Side-chain substitutions in a minibinder against ribosomal protein uS15

The target was bacterial small ribosomal subunit protein uS15: MALSKETTAATVKQYGVKDTDTGNVKVQIALLTQRVAQLTAHSKAFPKDACGKRALLKVVGQRRKMLRYFERTDLEGYRAFIKELGLRK

The starting design was a minibinder of 87 residues: SEALARLEPTFLAIADVYLMRYLDEGGADRERSEEEMKAIIERIRELMIQWAKDNGIDPDDPDVQATIEGVLQNAWTKMEILNEHNQ

Predicted structure:
């Protein structure tokens, strides 16, 4: 007797969340990268907006921490990510 | 086009990851000279061009060049802000 579609879908969804920890980090880095670019463009357009520059620096720090976290917790995944970008080492 | 739209996130990632690693290796809290910033920008440009070639994208395409220049200007502005913060 085959398992129901609902049971199979729930199992894939559950494992996908667990199996996407590396994928989740790459998604978070991509989102932070987009935010950095947007905040940087804002600071170029409004160079006297100190609040915008502080927000930019905060997100830059968050992305740096996420990259260090990625390297620390999944070195092979981090190296593959760097290789995909064409950045040696 | 959609291919070109995916290019910008990749180029931003290249620029940001290179810059973060360069800052980590070179002392993130020191002020960078204009000459150093120009060298960083040219290295990032080389990396983006090489990535395009490696992925079958013509780096001389005007839309690709416009994307490269936008990403480089963004990286330059970010470095200027970092320099102001470190003074």

The site ran across the target's helices and onto its C-terminal tail. It included a hydrophobic patch around L67, F81, L85 and L87, a basic stretch formed by R63, R64 and R68, and a helical face bearing A37, T40 and K44. The binder's first helix lay along the patch and the arginines, its second met the region near the tail, and its third covered the helical face and reached target K53, L56 and L57.

All structures and binding effects described here were computed, and none was measured. Each variant was made from the running best, initially the starting design, and compared with it.

Computationally, the binder carrying L23V bound far less favorably than the running best. Binder L23, in the first helix, had only grazed target R64, yet with valine the complex could not be modelled reliably. So marginal a contact did not explain the loss. Valine branches close to the backbone and suits helices less well than leucine, so the cost may have fallen on the binder's own fold.

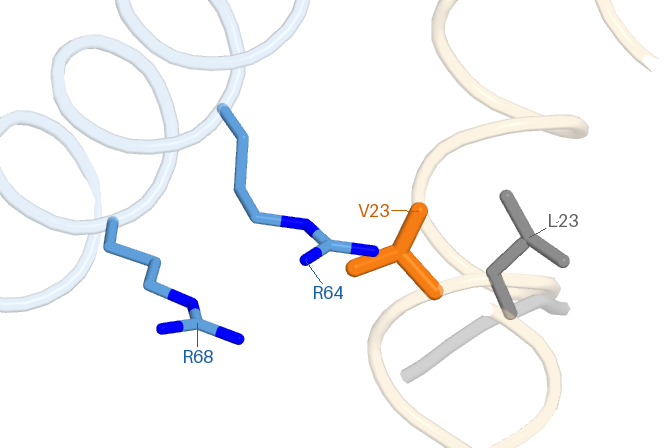
L23V laid onto the earlier pose, with the old side chain in gray, the new one in orange, and target R64 and R68 in blue. Throughout, dashed lines are the polar contacts of just the one model drawn; the text goes by what most predictions agree on, which may be fewer bonds.

The prediction for D16Y was that it greatly weakened binding. Binder D16 had rested against target T33 and R63 from the first helix, and no dependable binding arrangement emerged for the variant. Tyrosine removed a negative charge beside an arginine and added a large ring, either of which could have been responsible.

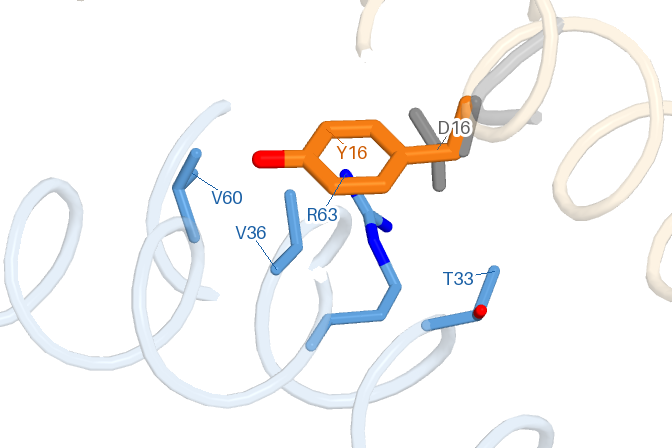
D16Y laid onto the earlier pose, with target T33, V36, V60 and R63.

Consider D16H, which was predicted to hurt binding badly. Histidine was a smaller replacement than tyrosine, but it too left the binder's placement uncertain. Together, these variants suggested that the space between target T33 and R63 suited a short, acidic side chain, although they did not separate the importance of size from that of charge.

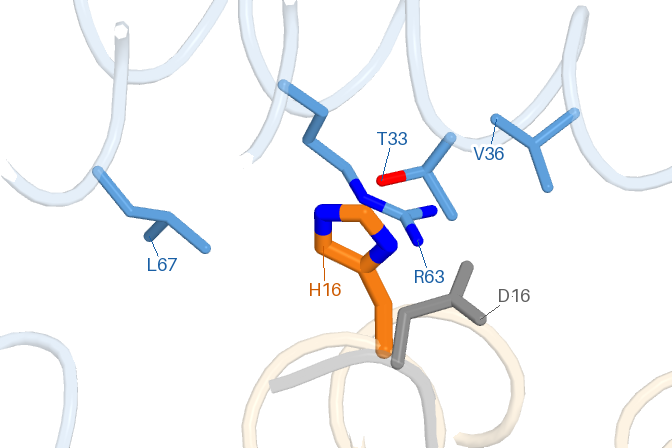
D16H superimposed on the earlier pose, with target T33, V36, R63 and L67.

Binding was modelled for I14W, which reduced it sharply. Binder I14, in the first helix, had made a hydrophobic contact with target L85, while the tryptophan variant gave no trustworthy complex. Hydrophobic residues are not interchangeable, and the broad, rigid indole probably needed more room than this position offered.

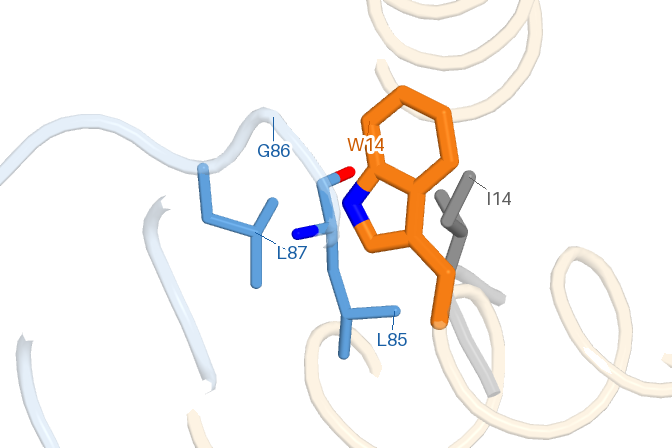
I14W with target L85, G86 and L87.

In the calculations, the binder carrying V17F bound much less well than the running best. Binder V17 had nestled among target L67, F81, L85 and L87, in the middle of the hydrophobic patch. With phenylalanine, the binder could not be placed with confidence. A likely reading was that valine already filled the space and a ring would hold the surfaces apart.

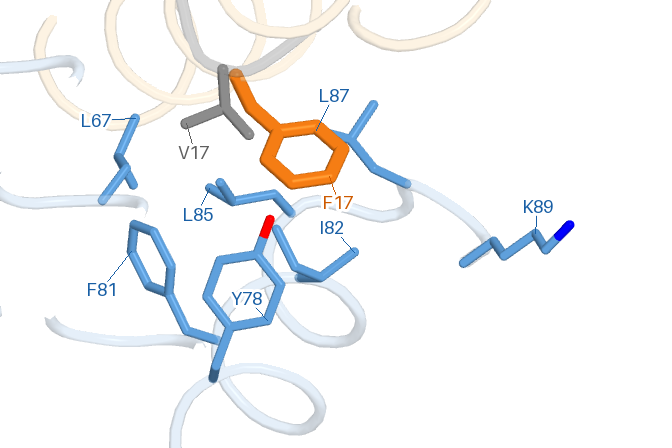
V17F laid onto the earlier pose, with target residues including L67, F81, L85 and L87.

T77E was expected, from the modelling, to weaken binding severely. Binder T77, in the third helix, had lain against target T40 and K44. A glutamate near a lysine might look attractive, but no reliable structure emerged to support a salt bridge. Such pairs need the right geometry, and the longer, charged side chain may have fitted poorly where compact threonine had sat.

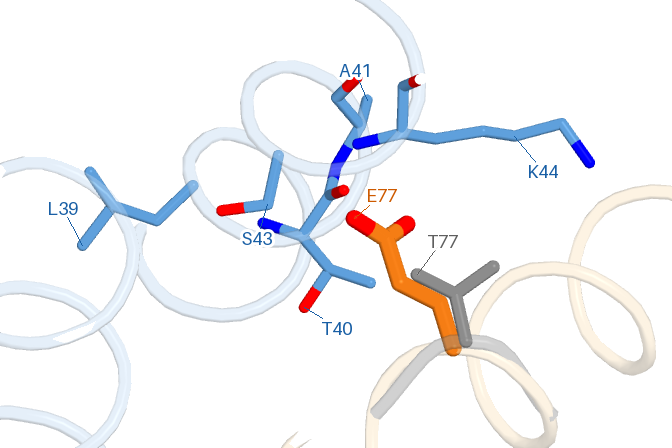
T77E placed on the earlier pose, with target residues including T40, S43 and K44.

Take N74H, which did great harm to predicted binding. From the third helix, binder N74 had donated a hydrogen bond to the backbone of target A37 and pressed against A37 and T40. The variant had no well-defined docking position. Histidine can also form hydrogen bonds, but its ring probably could not reproduce the amide's fit so close to the target backbone.

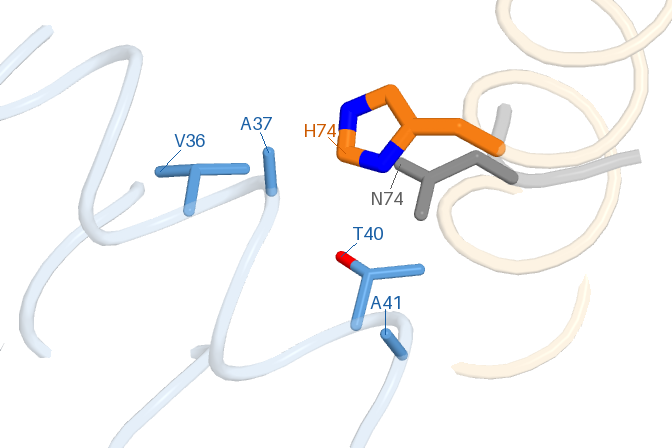
N74H with target V36, A37, T40 and A41.

Binding was computed for L47Y, which lowered it steeply. Binder L47, in the second helix, had touched L87 in the target's tail, and with tyrosine the modelled complex was too uncertain to read. A longer ring ending in a hydroxyl may have crowded what had been a simple contact between leucines.

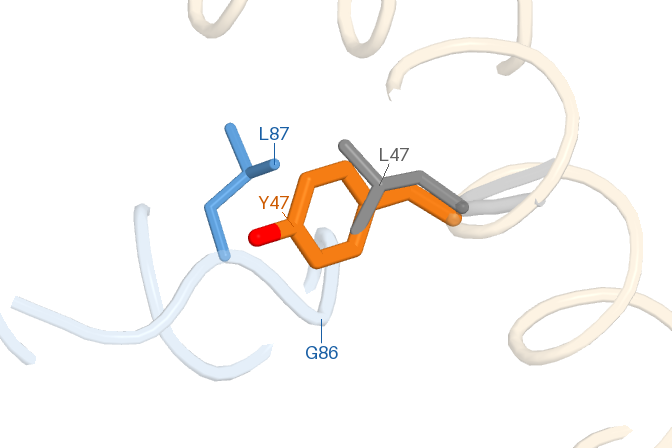
L47Y laid onto the earlier pose, with target G86 and L87.

Computationally, the binder carrying T77Y compared very unfavorably with the running best. The threonine's contacts with target T40 and K44 again gave way to an unresolved binding mode. Since both an acid and a neutral aromatic fared badly here, limited room was a more economical explanation than charge alone.

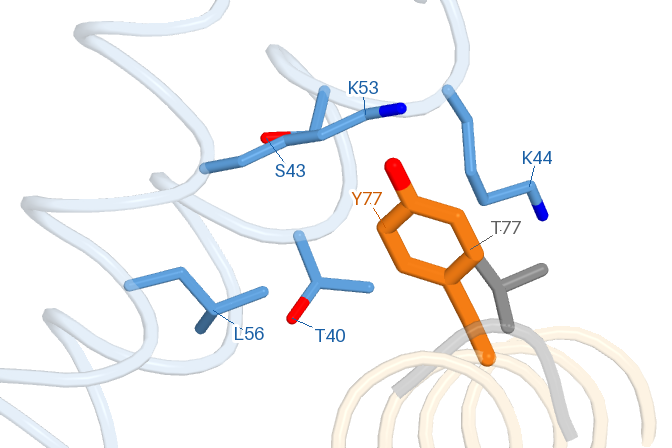
T77Y with target T40, S43, K44, K53 and L56.

The prediction for M20W was that it left binding about unchanged. Binder M20, in the first helix, had touched target V60 and L67, whereas tryptophan lay against R64, L67 and R68. Elsewhere, binder P9 gained a contact with target T7, and binder R21 lost one with target I82. The position apparently had room for a large ring but drew no net benefit from it, and the starting design remained the running best.

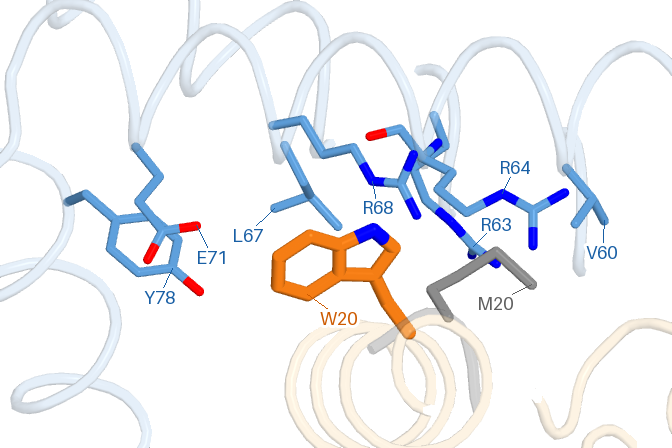
M20W with target residues including V60, R64, L67 and R68.

Consider A13L, which was predicted to help binding greatly. Binder A13, in the first helix, had reached only target L85. Leucine kept that contact and extended to target Y15, I29, A30, T33 and F81, while binder V17 lost its contact with F81. Alanine had probably left a largely hydrophobic pocket underfilled, and leucine could bury that surface while remaining comfortable in a helix. This variant became the running best, and A13L was carried forward.

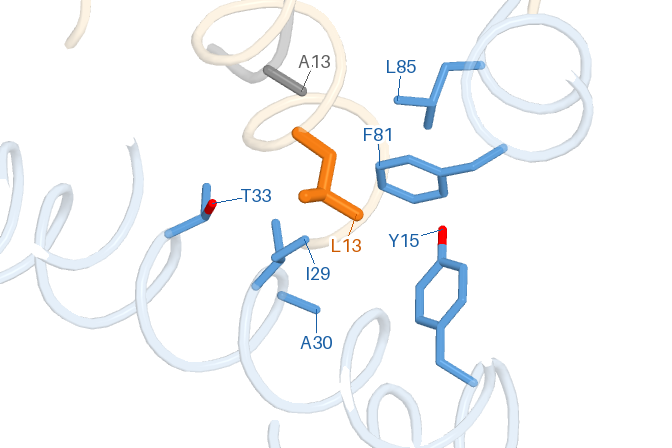
A13L with target Y15, I29, A30, T33, F81 and L85.

Binding was modelled for R6S, which neither helped nor hurt appreciably. In the running best, binder R6 leaned on target Q14 from early in the first helix. Serine made no consistent contact, and binder Q73 also lost touch with target K44. These contacts seemed to contribute little, and the substitution was not kept.

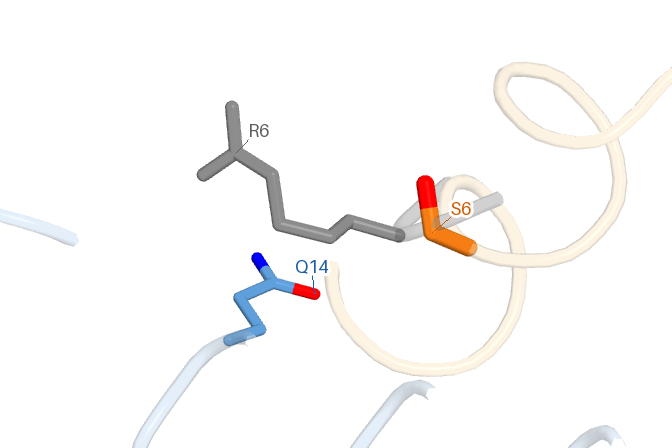
R6S with target Q14.

In the calculations, the binder carrying R6L bound comparably to the running best. Leucine retained the arginine's contact with target Q14 and added A10. Binder L12 also met target M1, and binder R21 formed a hydrogen bond to the backbone of target L87, while binder Q73 parted from target K44. The added contacts brought no clear predicted gain, suggesting a tolerant edge of the interface. Arginine stayed.

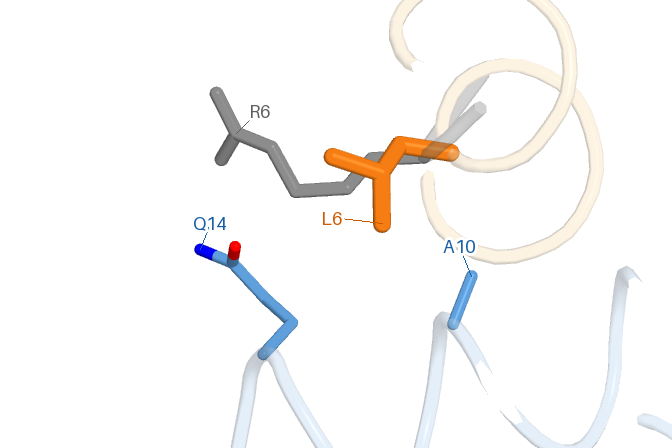
R6L with target A10 and Q14.

N74W was predicted to weaken binding drastically. Binder N74 had still been hydrogen-bonded to the backbone of target A37 and in contact with T40, but the variant yielded no credible arrangement of the two proteins. As with histidine, a ring seemed unable to replace the small amide, even with leucine now at binder position 13.

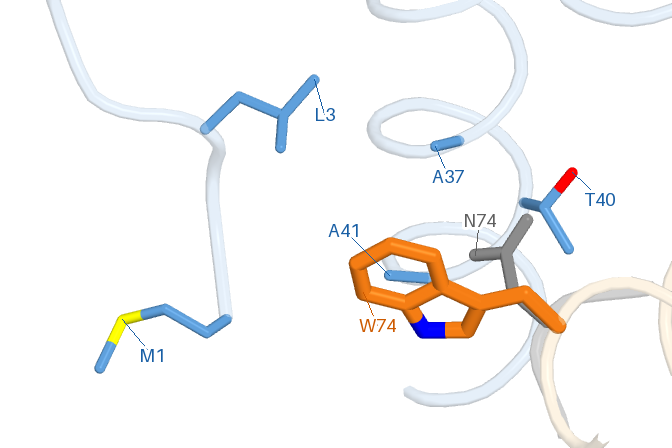
N74W with target residues including A37, T40 and A41.

Take E84L, which made little difference to computed binding. Binder E84, near the end of the third helix, had formed a salt bridge with target K53, whereas leucine found no lasting partner. Exposed salt bridges often contribute little because water solvates the separated charges well, and that may have applied here. The glutamate was retained.

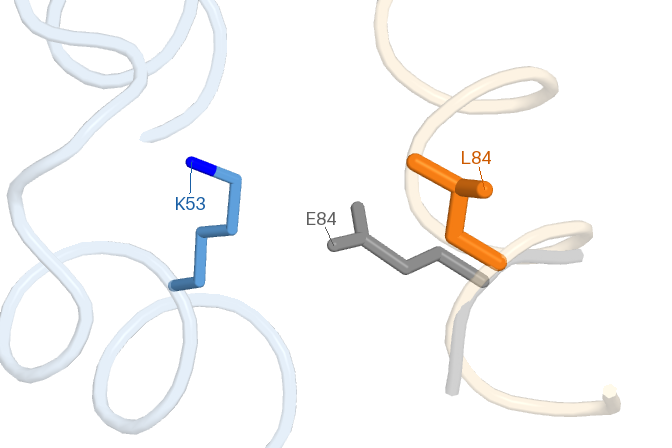
Binder E84L with target K53.

Binding was computed for D24L, which hurt it. In the running best, binder D24 formed a salt bridge from the first helix to target R64. Leucine only brushed R64 and R68 and could offer them no opposite charge. Unlike the pair at target K53, this one appeared to matter, perhaps because it lay in a cluster of positive charges. Aspartate stayed.

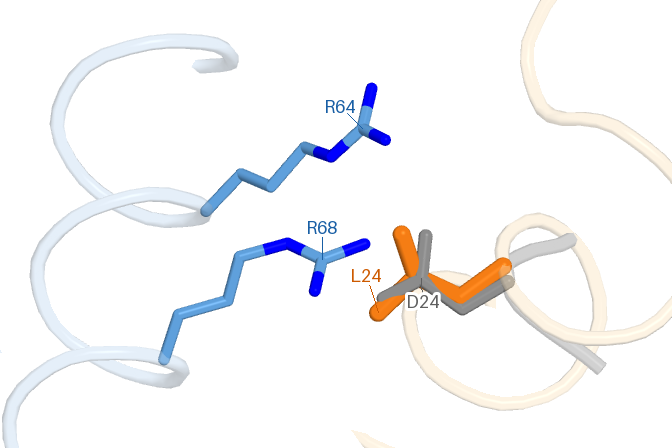
D24L with target R64 and R68.

Computationally, the binder carrying M20D bound more favorably than the running best. Binder M20 had been lying against target R64 and L67. Aspartate preserved both contacts and added a salt bridge with target R63. Elsewhere, binder R21 gained a hydrogen bond to target Y78, binder loop residue D29 paired with target R64, and binder I81 met target K53. Since tryptophan had changed little here in the starting design, complementary charge seemed more useful than bulk, though the more distant changes may have contributed. M20D joined A13L in the new running best.

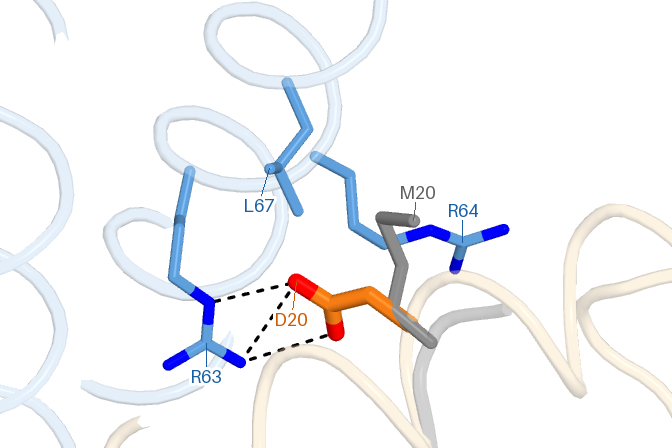
M20D with target R63, R64 and L67.

The prediction for Y18I was that it weakened binding. Both tyrosine and isoleucine touched target L87 from the first helix, but their neighbors behaved differently. Binder V17 lost target L67 and L85, and binder D20 lost L67, while binder L13 gained target F81 and binder K78 gained target V36. Tyrosine may have helped seat the helix across the hydrophobic patch. The substitution was not kept.

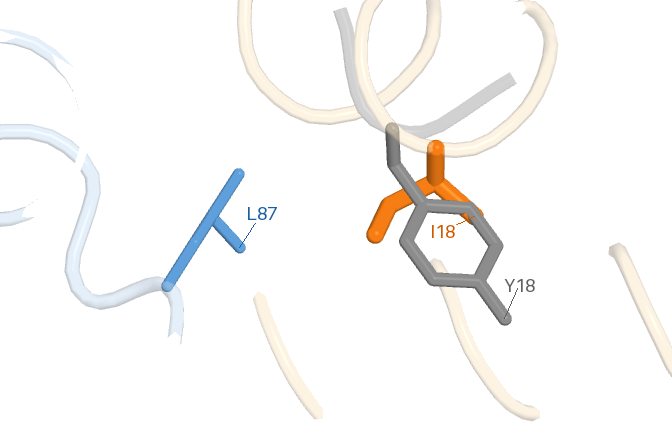
Y18I with target L87.

The best design overall carried A13L and M20D and was predicted to bind far better than the start, with a confidently modelled interface: SEALARLEPTFLLIADVYLDRYLDEGGADRERSEEEMKAIIERIRELMIQWAKDNGIDPDDPDVQATIEGVLQNAWTKMEILNEHNQ

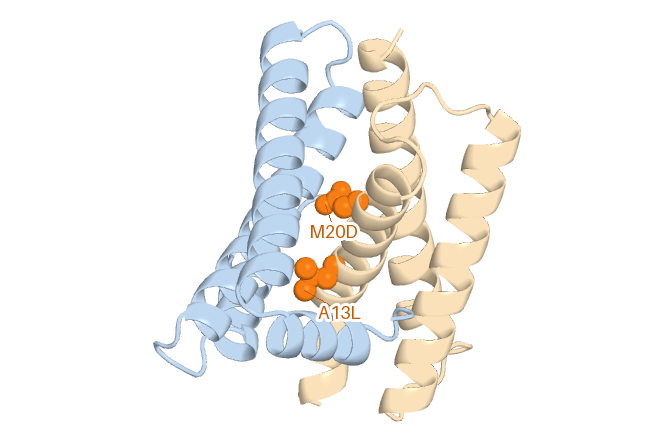
The final complex, with the target in pale blue, the binder in pale orange, and the side chains of binder L13 and D20 as orange spheres.

Against this target, the predictions favored a first helix with carefully sized hydrophobic side chains. At binder position 13, they favored leucine reaching into the pocket lined by target Y15, I29, A30, T33 and L85. Around it, they preferred isoleucine at 14, compact valine at 17, tyrosine at 18 and, on the second helix, leucine at 47. Opposite target R63, R64 and R68, they favored short acids, with aspartate at binder positions 16, 20 and 24. On the third helix, they preferred small polar residues: asparagine at 74 for its hydrogen bond to the target backbone, and threonine at 77.

The changes to avoid, by the same predictions, were rings at binder positions 14, 16, 17, 47, 74 and 77, glutamate at 77, isoleucine at 18, valine at 23 and loss of the acid at 24. Binder positions 6 and 84 tolerated the substitutions tried. Overall, the predictions favored adding bulk where the target left a pocket open, keeping snug contacts compact, and meeting the arginine cluster with negative charge.